Interviewer: What surface of the target does the binder cover?

Designer: The target is a bacterial DUF4178 domain-containing protein. The covered patch is a set of strands with exposed hydrophobic side chains, bordered by a short helix and loops and rich in acidic residues. The structures and binding outcomes we discuss are all computed, not measured.

Interviewer: The target sequence is MWNPFKKKDQEEALDPLSDLTLSGLKKGYYVDFDLKTWEVMAHNRYDYNGDWTDEWELTSANEVRYLELEVDDDETWVLYRRISLSDIQEDVRAAILEEDDPPNKVTFDGTAYEAESSDAGYFHRNGGETQDGVGKEFVNWTYFDETERLVLVVEQWGEDEFAATAGEFVQTYMFSNILPGS

The starting design, a 94-residue helical minibinder, is DDDDDDDEIEEELREEFLEIAKEFAELVKDASEGGDEEELERRAEKLKEKLKRFREKIKKNGGSDPLRESFFILAFRFRQLRRRLKRQERKRKQ

Each round changes the best design so far, the parent. How does the R90→F variant bind compared with the start?

Designer: It is predicted to bind far more weakly. R90, on the binder's third helix, forms a salt bridge with target D119. Phenylalanine cannot pair with that acid, which may explain the drop, though the variant has no reliable pose to inspect.

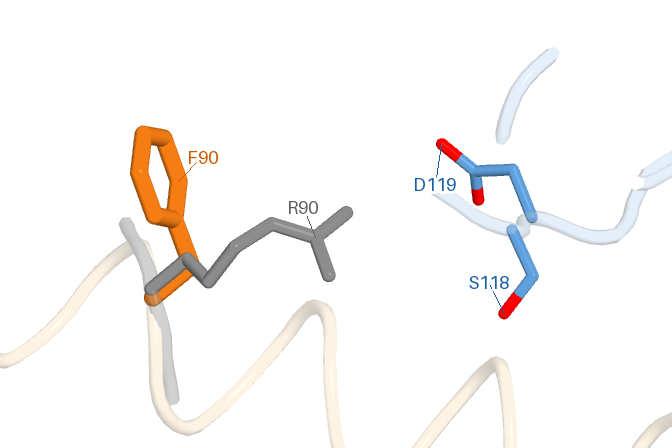
R90→F laid onto the parent's pose near target S118 and D119, with the old side chain gray, the new one orange and target residues blue. Here and below, any dashes link polar atoms that lie close in one sampled model; the text goes by what most predictions agree on, which may be fewer bonds.

Interviewer: Does F76→T + R87→I affect binding?

Designer: It seems to: predicted binding weakens sharply, and the pose becomes uncertain. In the parent's third helix, F76 lies across target E137 to V139 and Q156 to G158, while R87 pairs with target D51 and D119. A broad ring and a charge go together, so neither swap can be blamed alone.

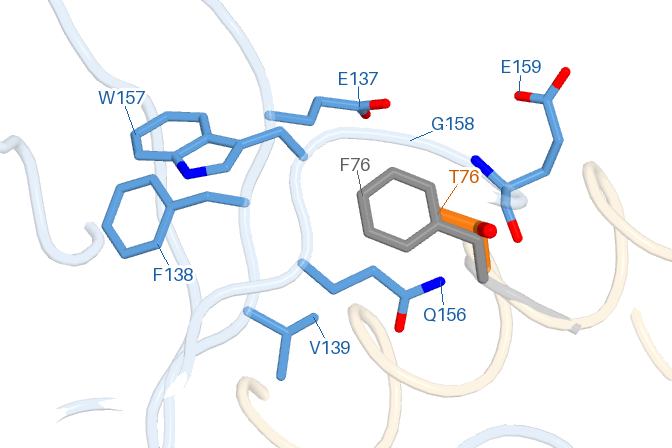
F76→T laid onto the parent's pose, beside target E137 to V139 and Q156 to E159.

Interviewer: After R87→K alone, does the binder attach better?

Designer: No, it is predicted to attach less well. Lysine still reaches target Y48 and D119, but loses the salt bridge to D51 and the hydrogen bond to Y48's backbone. Arginine's branched tip can serve several partners at once, so charge alone is probably not enough here.

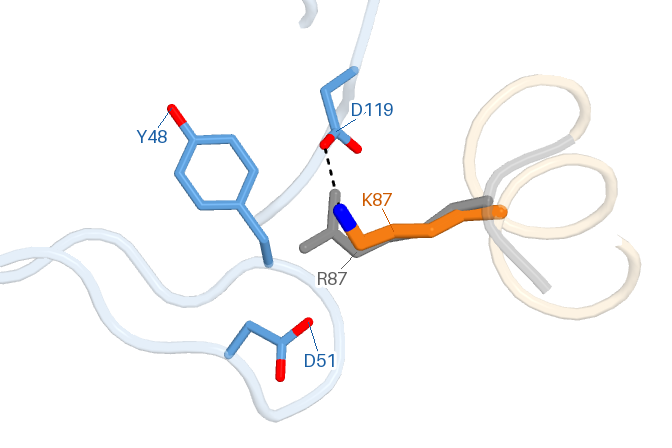
R87→K beside target Y48, D51 and D119.

Interviewer: Is the F76→V variant a stronger binder?

Designer: No, it is predicted to be much weaker, with no dependable pose. Valine is hydrophobic but probably too small to span the two target strands that the ring covers. Shrinking this residue could therefore account for the earlier paired result by itself.

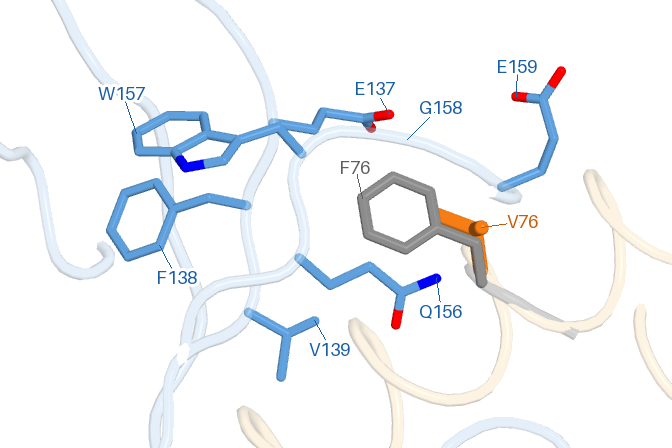
F76→V laid onto the parent's pose, beside target E137 to V139 and Q156 to E159.

Interviewer: With E69→Q, would the binder hold on more firmly?

Designer: Yes, more firmly in the prediction. E69, early in the binder's third helix, puts a negative charge near target E159. Glutamine only grazes that residue, so the gain probably comes from relieving repulsion. This variant becomes the parent.

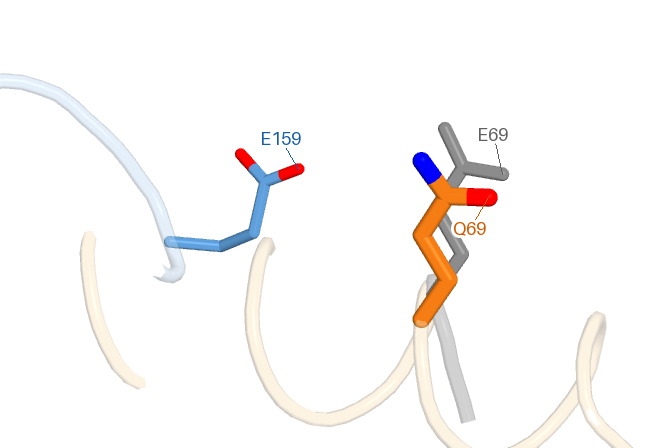
E69→Q beside target E159.

Interviewer: How does R55→K + R77→E compare with that parent?

Designer: Its predicted binding is far weaker, and it finds no convincing pose. R55, on the binder's second helix, rests against target L97 and E98 and hydrogen-bonds to L97's backbone. R77, on the third, pairs with target E137, which a glutamate would probably repel. Either swap could be responsible.

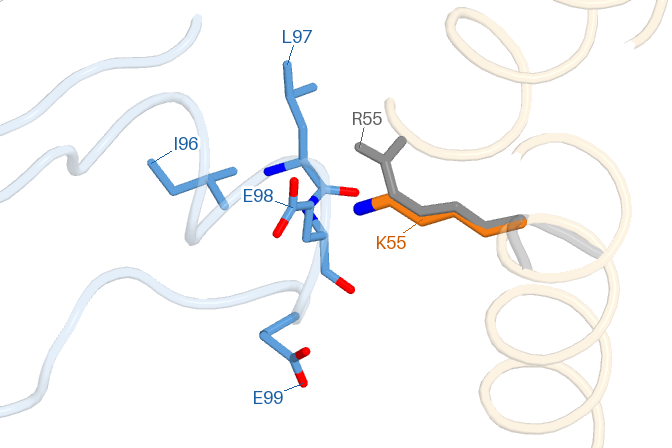
R55→K laid onto the parent's pose, beside target I96 to E99.

Interviewer: Does R84→M make a difference?

Designer: It doesn't appear to, as predicted binding is about the same. The binder's third-helix arginine touches target A120 and Y122, and methionine keeps only Y122. The charge seems dispensable here, and the parent stays.

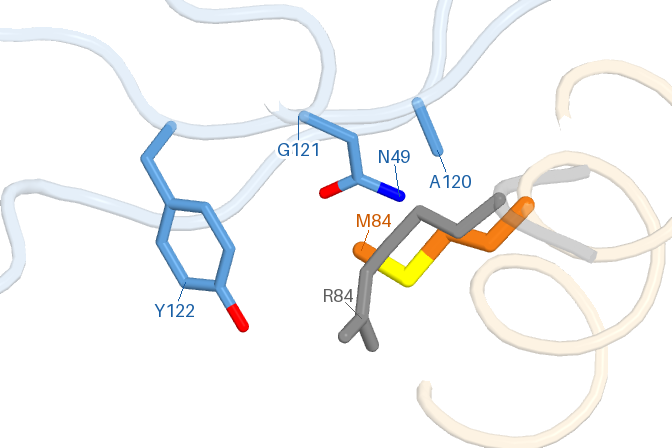
R84→M beside target N49 and A120 to Y122.

Interviewer: Does the binder attach better after Q80→F + R84→M?

Designer: Yes, it is predicted to attach better. Binder Q80, a turn beyond F76, touches target A120, E137 and V139 and hydrogen-bonds to G121's backbone. Phenylalanine gives up that bond but covers all those residues plus Y122, while binder M84 now meets target N49. Since R84→M alone changes little, the ring's wider packing is the likely benefit. Both swaps carry forward.

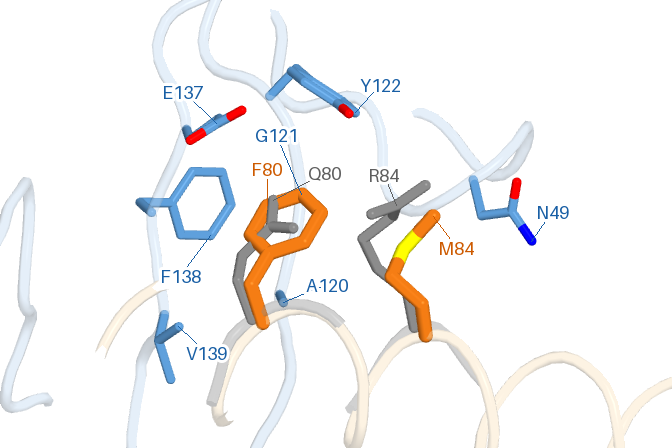
Q80→F + R84→M beside target N49, A120 to Y122 and E137 to V139.

Interviewer: Is the M84→V variant stronger?

Designer: No, it is expected to bind about as well. Methionine lies against target N49, which the shorter valine hardly reaches, so that contact seems to count for little. The parent keeps M84.

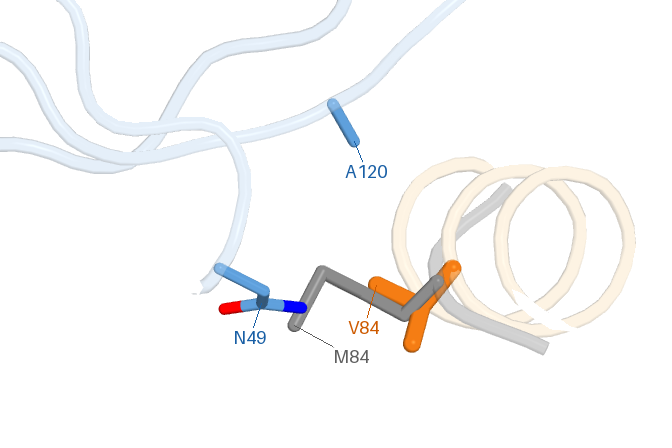
M84→V beside target N49 and A120.

Interviewer: Would R83→L give a firmer hold?

Designer: Yes, the modelled hold is firmer. In the third helix, R83 forms a salt bridge with target D101 and a hydrogen bond with S118. Leucine loses both, but keeps packing against target S118, D119 and V139 and adds W141. Binder R82 also picks up target D100. A shorter, uncharged side chain may simply fit better here. This is the new parent.

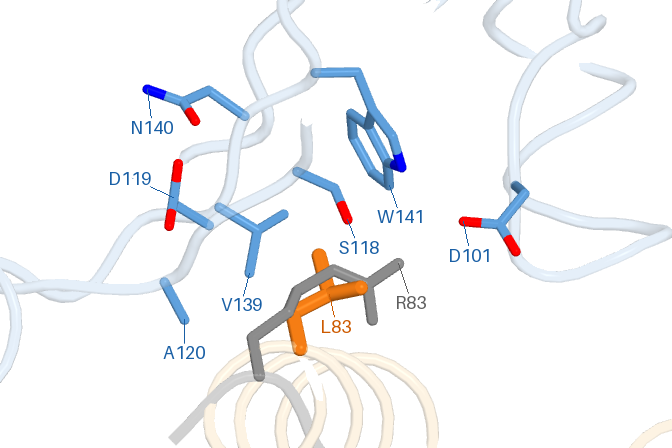
R83→L beside target D101, S118 to A120 and V139 to W141.

Interviewer: How does the F72→Y variant bind relative to it?

Designer: More weakly, by prediction. The binder's third-helix F72 rests on target E159. Tyrosine keeps that contact and adds target L97, but its hydroxyl gains no hydrogen bond, and binder R82 loses its bond to target D100's backbone. The contacts don't clearly explain the decline.

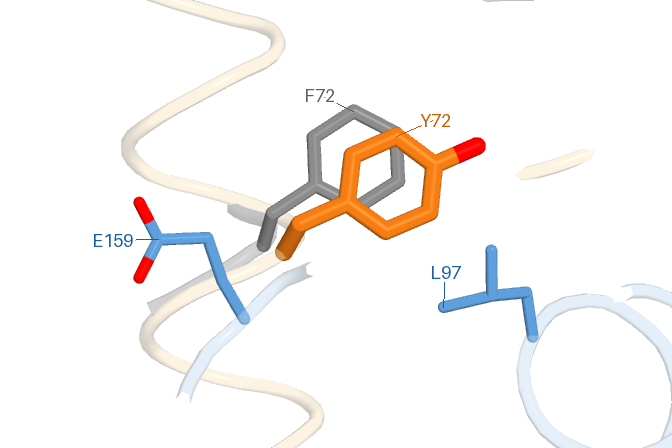
F72→Y beside target L97 and E159.

Interviewer: Does L83→N affect binding?

Designer: Apparently not: the prediction is about level, so L83 stays. Asparagine trades leucine's packing on target V139 and W141 for hydrogen bonds to the backbones of D119 and N140. That suggests a compact, neutral residue suits this spot whether it is polar or hydrophobic.

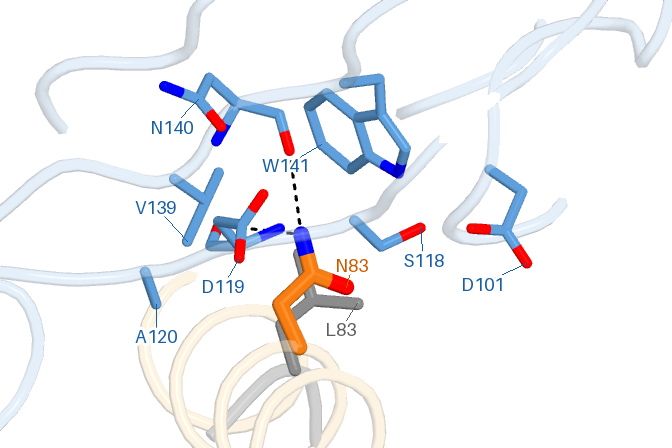
L83→N beside target D101, S118 to A120 and V139 to W141.

Interviewer: After K48→H, does the binder attach better?

Designer: No, it is predicted to attach less well. K48, on the binder's second helix, leans on target D100. Histidine keeps that contact and adds a hydrogen bond, but binder R82 loses its salt bridge to D100. Histidine is also mostly uncharged, which may suit this acidic loop less.

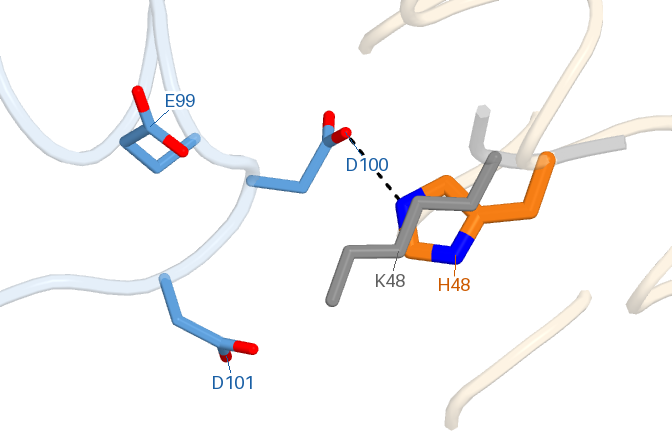
K48→H beside target E99, D100 and D101.

Interviewer: Is the R79→Y variant a stronger binder?

Designer: No, it is predicted to be far weaker. The binder's third-helix R79 pairs with target D100, hydrogen-bonds to Q156 and the backbone of I96, and packs against W141. Tyrosine keeps W141 and bonds to D101 and D100's backbone, but loses the salt bridge and the links to I96 and Q156. Binder K52 also parts from target E99. The new bonds seem a poor replacement for arginine's network.

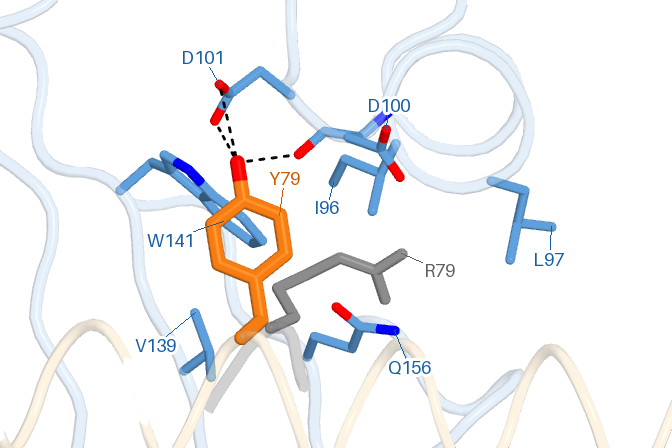
R79→Y beside target I96, L97, D100, D101, V139, W141 and Q156.

Interviewer: With Q69→S, would the hold be firmer?

Designer: No, the computed hold is about as firm as before, and Q69 stays. Glutamine just brushes target E159, and serine makes no lasting contact. This fits the idea that what matters here is being rid of the negative charge.

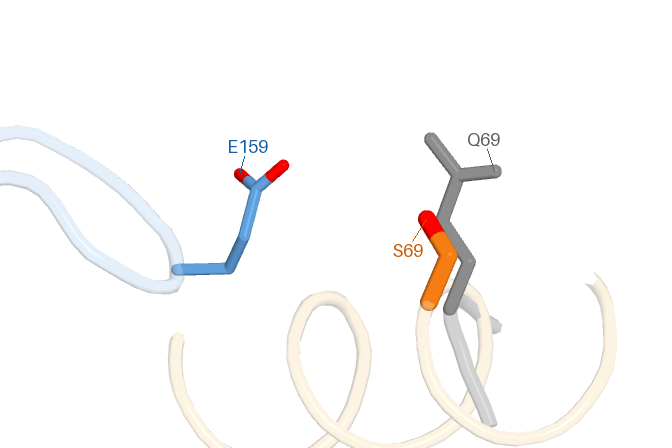
Q69→S beside target E159.

Interviewer: How does R79→Q compare with the parent?

Designer: It is predicted to bind more weakly. Glutamine touches target V139 and W141 and bonds to D100's backbone, but like tyrosine it loses the salt bridge and the bonds to I96 and Q156. Both results suggest this position needs arginine's reach and charge.

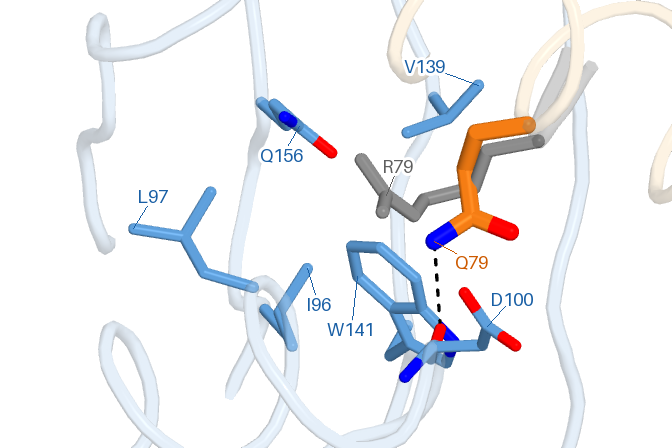
R79→Q beside target I96, L97, D100, V139, W141 and Q156.

Interviewer: Which design is best overall?

Designer: The one carrying E69→Q + Q80→F + R83→L + R84→M. It has a confident modelled interface and is predicted to bind far better than the start.

Its sequence is DDDDDDDEIEEELREEFLEIAKEFAELVKDASEGGDEEELERRAEKLKEKLKRFREKIKKNGGSDPLRQSFFILAFRFRFLRLMLKRQERKRKQ

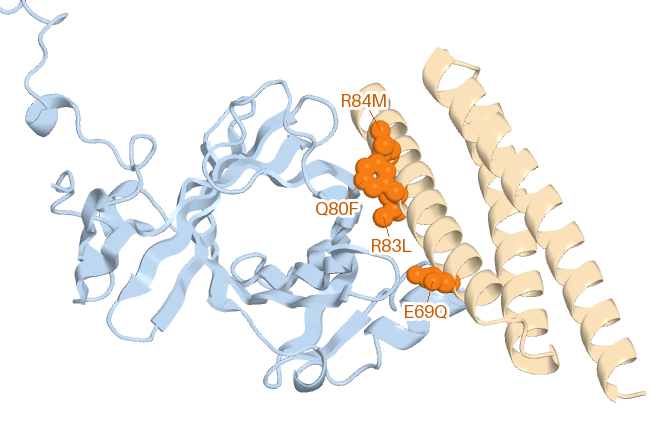
The final complex, with the target pale blue, the binder pale orange and the side chains that differ from the start as orange spheres.

Interviewer: What does this target want from a binder?

Designer: The predictions favor an aromatic center surrounded by well-placed positive charges, mostly on the binder's third helix. Binder F76 and F80 cover the strands around target V139, and position 83 does best with something compact and neutral, such as leucine or asparagine. Around them, they favor arginine at binder 79 for target D100 and Q156, at 87 for D51 and D119, and at 90 for D119. Binder position 69 prefers a neutral residue, while 84 tolerates several kinds.

They argue against shrinking binder F76, putting an acid near target E159, or replacing those arginines, even with lysine at 87. They also prefer phenylalanine to tyrosine at binder 72 and lysine to histidine at 48. Binder R55 and R77 are best kept, though the evidence covers them only as a pair.